# Nanobody substitutions against S-adenosylmethionine tRNA ribosyltransferase

The starting design was a 124-residue nanobody that met its target, a bacterial S-adenosylmethionine tRNA ribosyltransferase, with all three CDRs and one framework residue. Every structure and binding outcome here was computed, and none was measured.

Target sequence: MAASDSELEDRIRALLDARAGSASICPSDVARAVAPDDWRPLMEPVREAARRLAASGEVEITQKGDVVNPDSARGPIRIRRAHPK

Starting design: EVQLVESGGGVVQPGGSLRLSCAASGFTDSDPWSYWYRQAAGIERELIASIYGPDFTLYADSVKGRFTISRDNSENTMYLQMNSLRAEDTGLYYCVKLSSENDDDDSDDYIEHWGQGTLVTVSS

A model of the two together, with the target as the first chain:
């Protein structure tokens, strides 16, 4: 898939905007929005985009509802706005 | 138990309109993806419309501008408004909703739940 880094970051933002302010999304939601019939190859690129947004403070990466360090997290993650107001 | 029941299919002339409905039960508000697929005889299923949350929508090029997906969360119902129907729109139309496994909101995979389908025939 040829989605650029900024396109994936924008897609994360768009899906978060479609949810209530504190809601979270998972990386597969974003991957499915880009390539619904072949989304699995986009999983790591989406996670990388989420980590960049977390590094800039725009989002938080969570597991089981707790904010985690995205560089050390293992297993499934969710993404939410860092400061939903 | 999760259930999806489509309705609204039928026979219509080219240029006509139909509105399909998908009544859902057993889903939670945290399951944001819903889809319409269609399948003509002898062809693989085609994803034609997607909705995420209340109003984020995507469409296949083959239906863009003619079909509109929408949902009414208060009634757990999803719709597909189909206008300007053509013979190539003939097929079995399925609603699909994704849900996470019970107790695991962190999963990257969803369970796909499919309705039984409603038949749309566009013929003169």
């Amino acid at each position: 898939m040829a989605a650029s880094d900024s396109e994936l970051e924008d897609r994360i933002r768009a899906l978060l905007d479609a949810r209530a302010g504190s809601a979270s999304i998972c990386p597969s939601d974003v991957a499915r929005a880009v390539a619904p019939d072949d989304w699995r190859p986009l999983m790591e690129p989406v996670r990388e985009a989420a980590r960049r947004l977390a590094a800039s403070g725009e989002v938080e990466i969570t597991q089981k509802g707790d904010v985690v360090n995205p560089d050390s997290a293992r297993g499934p993650i969710r993404i939410r706005r860092a400061h939903p107001k | 138990e999760v259930q999806l029941v489509e309705s609204g299919g039928g026979v219509v002339q080219p240029g006509g309109s139909l509105r399909l409905s998908c009544a859902a039960s057993g889903f939670t508000d945290s399951d944001p993806w819903s889809y319409w697929y269609r399948q003509a005889a002898g062809i693989e299923r085609e994803l034609i419309a997607s909705i995420y949350g209340p109003d984020f929508t995507l469409y296949a090029d083959s239906v863009k501008g003619r079909f509109t997906i929408s949902r009414d969360n208060s009634e757990n119902t999803m719709y597909l408004q189909m206008n300007s129907l053509r013979a190539e729109d003939t097929g079995l139309y399925y609603c699909v909703k994704l849900s996470s496994e019970n107790d695991d909101d962190d999963s990257d995979d969803y369970i796909e739940h499919w309705g039984q389908g409603t038949l749309v025939t566009v013929s003169s």

Numbering runs sequentially along each chain and follows no antibody scheme. In CDR2, binder Y52 lay against target L15, A18, R19 and D29, hydrogen-bonding to the last two, while binder F56 and L58 touched target L15 and A33, respectively. W33 of CDR1 covered target D29, R32 and A33, and framework L47 met target P36. CDR3 reached target C26, S28, D29, R32, M43, R47 and R78.

Each round modified the parent sequence, meaning the best design up to that point.

## Round 1: F56Y

Binder F56, in CDR2, rested against target L15. Following F56Y, the binder was predicted to bind more strongly, and the substitution was kept.

Y56 still touched target L15, added A14 and hydrogen-bonded to R11. The hydroxyl probably supplied a polar contact without sacrificing ring packing, although the pose also shifted and other contacts changed.

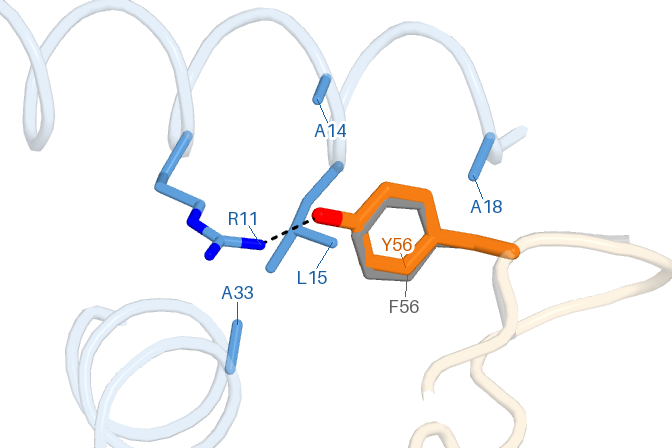
F56Y near target R11, A14 and L15, with the old side chain gray, the new one orange and target residues blue. Only one of the repeated predictions is pictured each time, with dashes for its possible hydrogen bonds; the text goes by what most predictions agree on, which may be fewer bonds.

## Round 2: Y56D

Aspartate replaced the new tyrosine, which contacted target R11, A14 and L15. The predicted call on Y56D was far worse, so tyrosine stayed.

The variant could not be placed reliably on the target. Aspartate might in principle pair with target R11, but it is short and lacks a ring to cover the neighboring nonpolar surface.

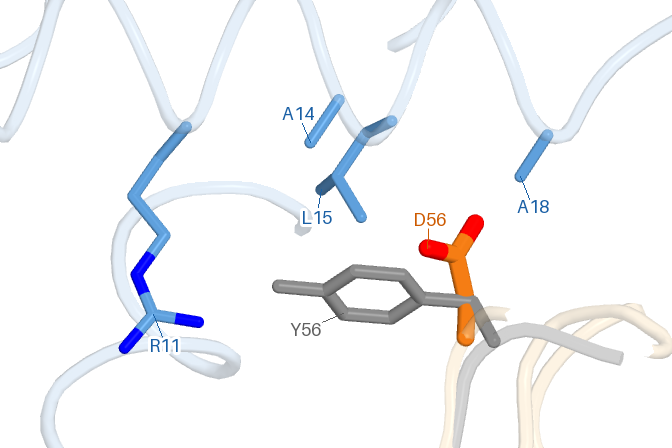
Y56D laid onto the parent's pose, beside target R11, A14 and L15.

## Round 3: P54R

Binder P54, in CDR2, only grazed target A18. Judged against the parent sequence, the P54R variant's predicted hold was firmer, and it became the parent.

The pose shifted, and R54 formed a backbone-to-backbone hydrogen bond with target A18. Proline has no amide hydrogen and restricts loop shape, so removing it plausibly allowed this pairing. Binder Y52 also gained contact with target I25.

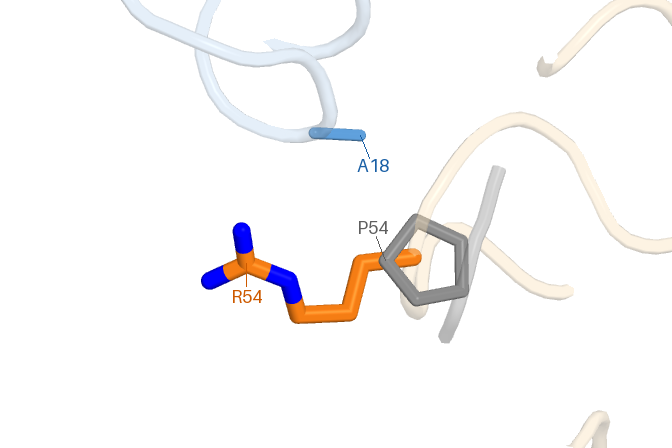
P54R beside target A18.

## Round 4: S30L and L58Q

Binder S30, in CDR1, brushed target R19, while L58, in CDR2, lay against target A33. Following S30L and L58Q, predicted binding was stronger, and both were carried forward.

Q58 hydrogen-bonded to the backbone of target A33. L30 made no lasting target contact, but its neighbor, binder D29, gained a salt bridge to target R19. Either substitution, or both, could have produced the gain.

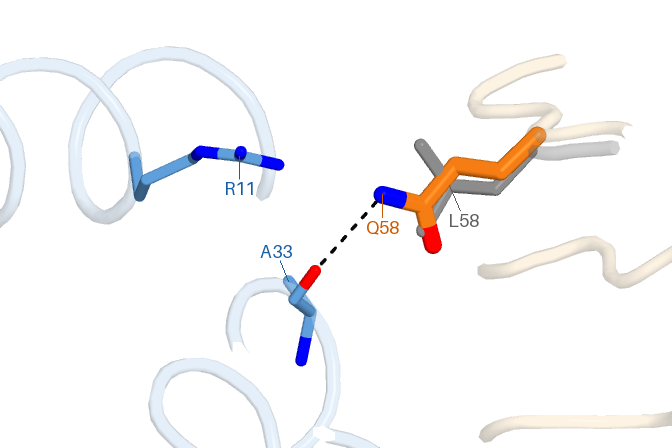
L58Q with target R11 and A33.

## Round 5: R54P

Binder R54, which by now hydrogen-bonded to the backbones of target D17 and A18, was returned to proline. The computed verdict on R54P was far worse.

Both bonds disappeared, as did the salt bridges from binder D29 and D31, in CDR1, to target R19. This suggested that position 54 also helped hold the adjacent loop against the target.

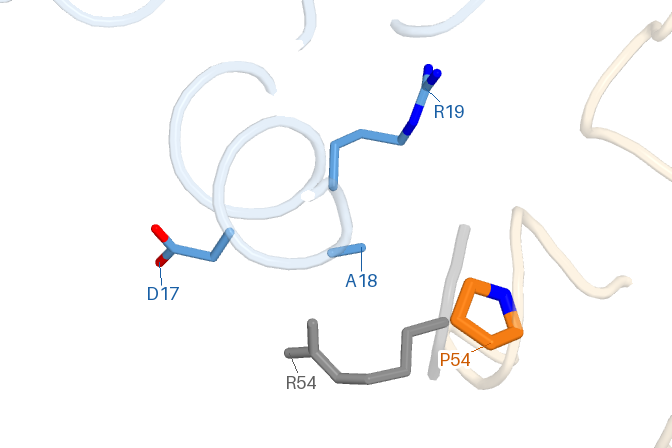
R54P with target D17, A18 and R19.

## Round 6: D108W

Binder D108, in CDR3, touched target M43. Compared with the parent sequence, the D108W variant's modelled hold was neither firmer nor looser, and the substitution was not adopted.

Tryptophan touched the same methionine, so its bulk apparently added little. Binder Y110 lost its hydrogen bond to target D29 with no evident net cost.

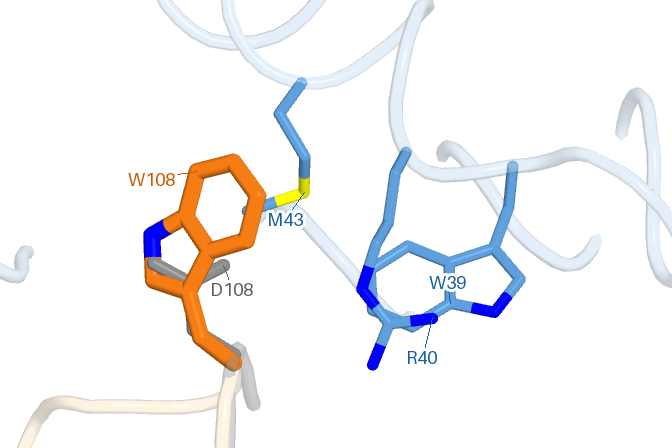
D108W near target W39, R40 and M43.

## Round 7: G53M

Binder G53, in CDR2, made only glancing contact with target A18 and R19. Following G53M, the binder was expected to bind more weakly.

Methionine settled against target R19, the pose moved, and both CDR1 salt bridges to that arginine broke. The added side chain may have displaced better partners, and new bonds to target R32 and D37 did not compensate.

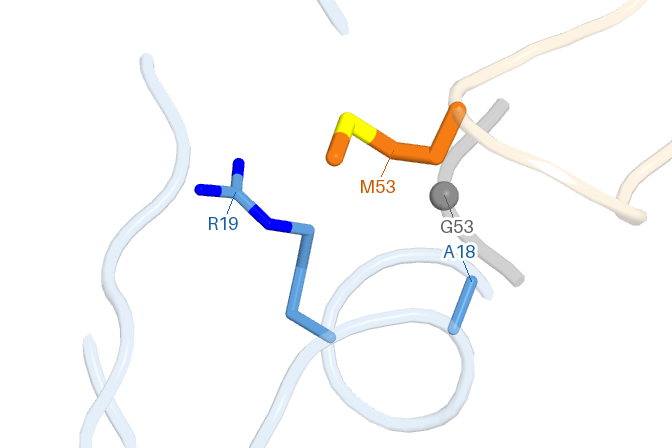
G53M beside target A18 and R19.

## Round 8: L98D

Binder L98, in CDR3, leaned on target R32. For L98D, the predicted call was far worse.

The decline came despite salt bridges from D98 to target R32 and from binder D108 to target R40, so the contacts did not explain it. One possibility is that stripping water from a carboxylate cost more than the ion pair returned.

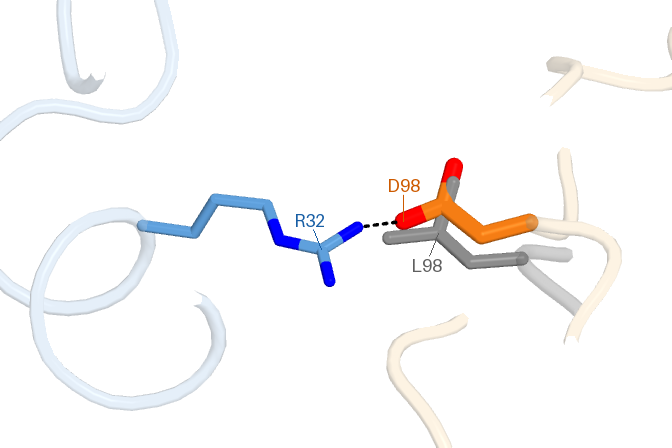
L98D beside target R32.

## Round 9: S107T

Binder S107, in CDR3, skimmed target C26. Against the parent sequence, the S107T variant's predicted hold was looser.

Threonine hardly reached target S28. Elsewhere, the CDR1 salt bridges to target R19 were lost, and binder D31 approached the like-charged target D29. Those changes may account for the decline, though how one methyl group caused them was unclear.

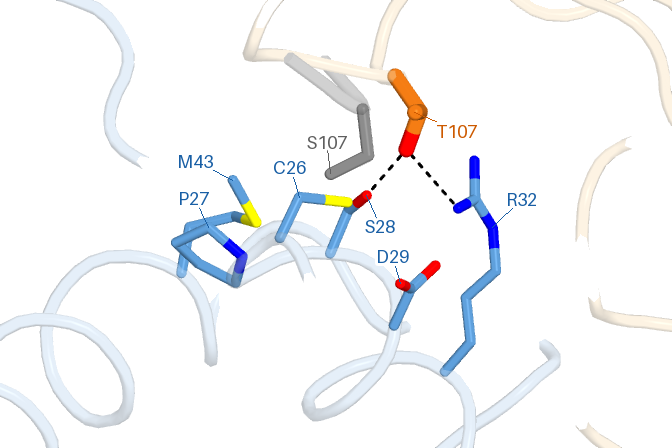
S107T near target C26, S28 and D29.

## Round 10: Y52I and S107Y

Binder Y52 nestled among target L15, R19, I25 and D29, whereas S107 scarcely met target C26. Following Y52I and S107Y, predicted binding was far weaker.

No dependable pose emerged. Isoleucine cannot reproduce the tyrosine's hydrogen bonds to target R19 and D29, a likely cause, but the bulk added at binder position 107 could also have contributed.

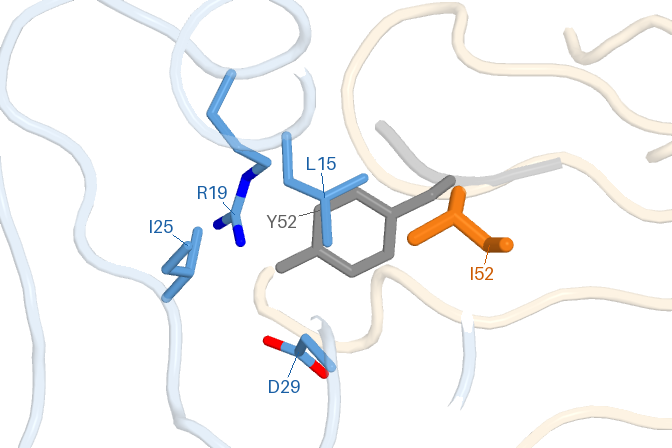
Y52I laid onto the parent's pose, among target L15, R19, I25 and D29.

## Round 11: D55Q and S107M

Binder D55, in CDR2, and S107 lightly touched target A18 and C26, respectively. The computed call on D55Q with S107M was worse.

Q55 found no stable partner. M107 contacted target S28 and W39, and its backbone hydrogen-bonded to target R40. However, the pose shifted and CDR1 lost its salt bridges to target R19, perhaps outweighing those gains. The two substitutions' effects could not be separated.

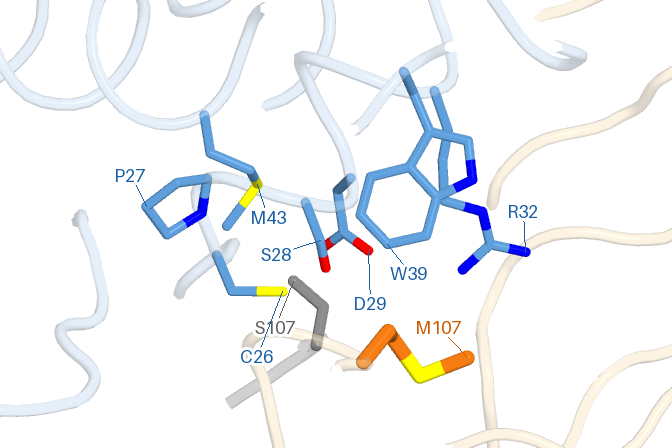
S107M near target C26, S28 and W39.

## Round 12: Y52S

Binder Y52, the hydrogen-bond partner of target R19 and D29, was now changed alone. Relative to the parent sequence, the Y52S variant's predicted hold was far looser.

The complex could not be modelled with confidence. Serine retains a hydroxyl, so the position probably also needed the ring, both to fill space and to carry that hydroxyl to its partners.

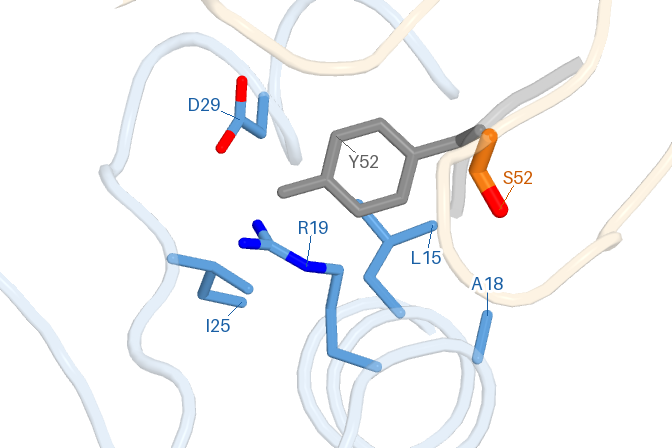
Y52S laid onto the parent's pose, among target L15, R19, I25 and D29.

## Round 13: Y56M and S107D

Binder Y56 engaged target R11, A14 and L15, while S107 grazed target C26. Following Y56M and S107D, the binder was predicted to bind far more weakly.

M56 kept only target L15. D107 touched target C26 and P27 and made a backbone hydrogen bond to S28, but the CDR1 bridges to target R19 vanished. The result fitted a preference for tyrosine at binder position 56 without isolating it.

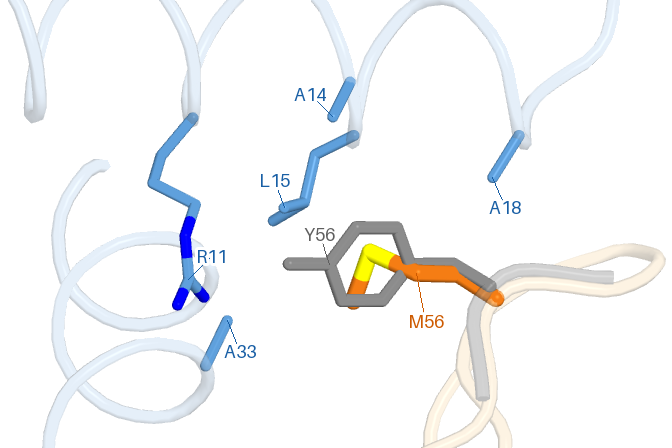
Y56M with target R11, A14 and L15.

## Round 14: R54F

Phenylalanine replaced binder R54, which bonded to the backbones of target D17 and A18. The predicted verdict on R54F was worse.

F54 preserved the backbone bond to target A18 and spread over A18, R19 and A20. The bond to target D17 and the CDR1 salt bridges were lost, and the extra packing apparently could not replace them.

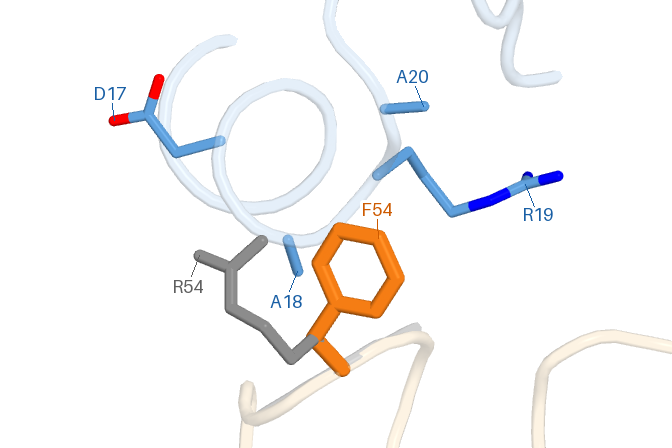
R54F with target D17, A18, R19 and A20.

## Round 15: R54Q and Y110L

Binder R54 held target D17 and A18, while Y110, in CDR3, touched target C26 and hydrogen-bonded to target D29. Judged against the parent sequence, the modelled hold with R54Q and Y110L was far looser.

In a shifted pose, Q54 merely brushed target A18 and L110 moved to target W39. CDR1 also let go of target R19. These combined losses probably outweighed a new salt bridge from binder D106 to target R47.

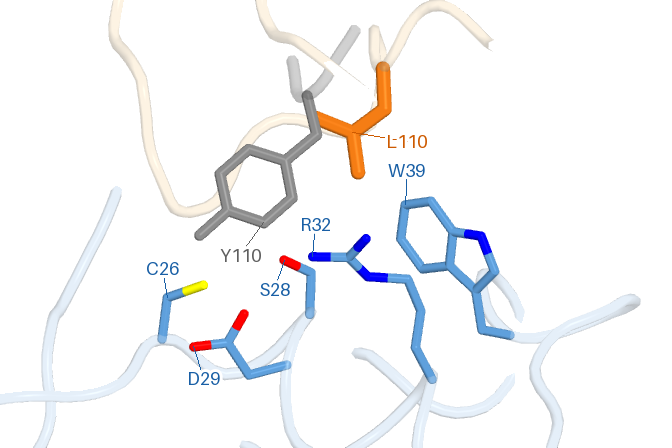
Y110L near target C26, D29 and W39.

## Round 16: Q58T

Binder Q58 hydrogen-bonded to the backbone of target A33. Following Q58T, computed binding was weaker.

Threonine made no persistent target contact, probably because it is too short, and the CDR1 bridges to target R19 were lost. This supported a role for glutamine without settling what S30L had contributed in round 4.

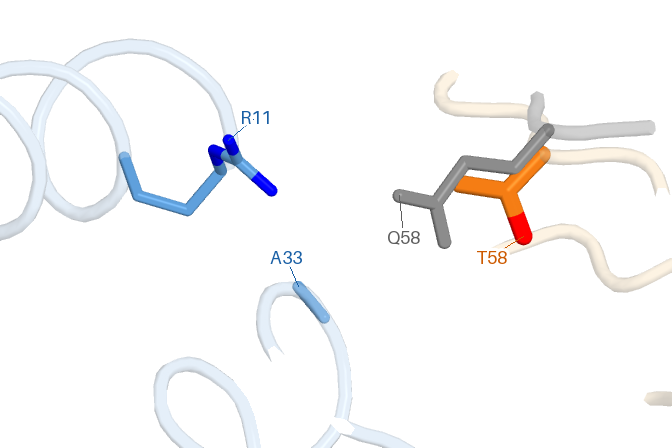
Q58T with target R11 and A33.

## Round 17: R54E and Y110L

Binder R54, bonded to target D17 and A18, was again changed alongside Y110, which contacted target C26 and D29. The predicted call on R54E with Y110L was worse.

L110 only skimmed target S28 and R32, but E54 kept the backbone bond to target A18. That bond may explain why the loss was smaller than in round 15, whose variant differed only at position 54.

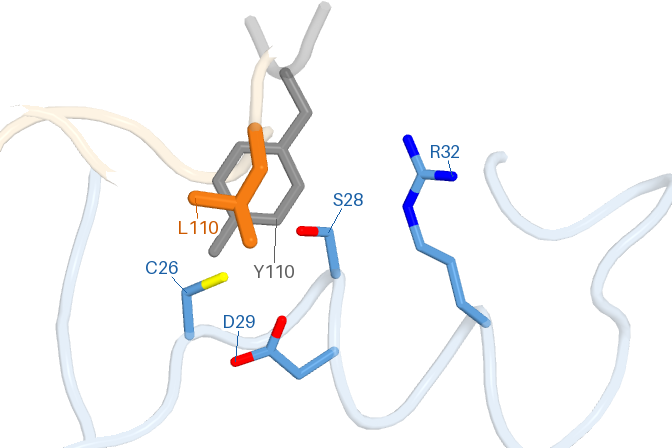
Y110L near target C26, S28, D29 and R32.

## Round 18: Y52L and D55F

Binder Y52 contacted target L15, R19, I25 and D29, while D55 just reached target A18. Compared with the parent sequence, the predicted hold with Y52L and D55F was far looser.

L52 retained only target L15, F55 stayed marginal, and binder R54 lost its bond to target D17. Removing the tyrosine was the likelier cause, given round 12, although D55F was never tested alone.

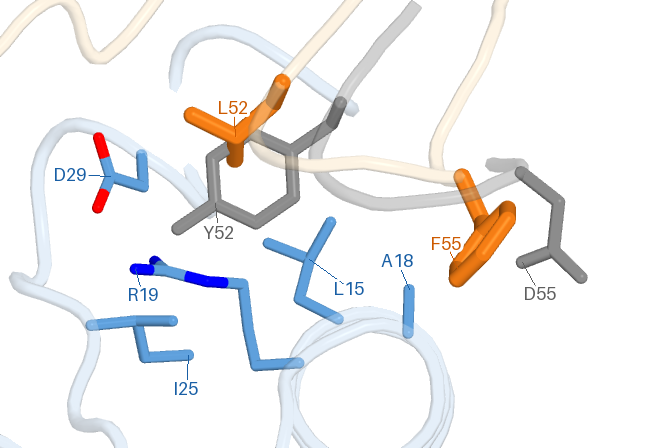
Y52L and D55F with target L15, A18, R19, I25 and D29.

## The final design and what the target favors

The best design came from round 4. It carried S30L, P54R, F56Y and L58Q, had a confidently modelled interface, and was predicted to bind far better than the start.

Final design: EVQLVESGGGVVQPGGSLRLSCAASGFTDLDPWSYWYRQAAGIERELIASIYGRDYTQYADSVKGRFTISRDNSENTMYLQMNSLRAEDTGLYYCVKLSSENDDDDSDDYIEHWGQGTLVTVSS

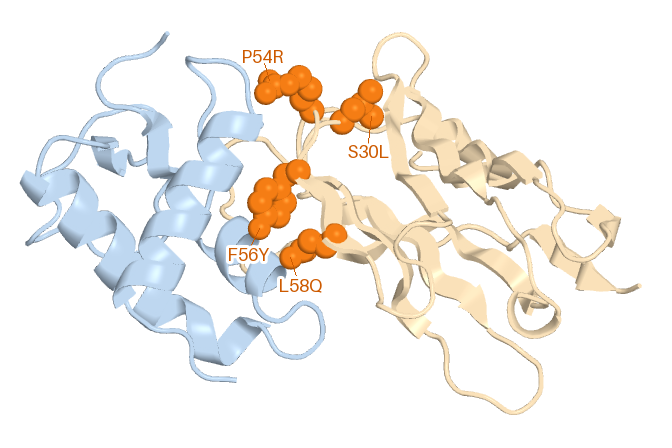
The final complex, with the target pale blue, the binder pale orange and side chains that differ from the start as orange spheres.

The predictions favored a binder anchored through CDR2, with tyrosines that both pack and hydrogen-bond: Y52 at target R19 and D29, and Y56 at target R11, A14 and L15. They also favored long polar side chains that reach the target's backbone, with arginine at binder position 54 and glutamine at 58.

Around that core, binder position 53 did better with glycine than methionine, and 98 with leucine than aspartate. Binder W33 and L47 made contacts but went untested, Y110 was replaced only in pairs, and position 108 accepted tryptophan without benefit.

The predictions argued against removing either CDR2 tyrosine, restoring proline at 54, or trading packing for charge simply because a target arginine lay nearby. No variant altered at binder position 107 helped. Finally, they favored keeping the acidic binder residues D29 and D31 paired with target R19, since many of the poorer variants lost those salt bridges even while gaining contacts elsewhere.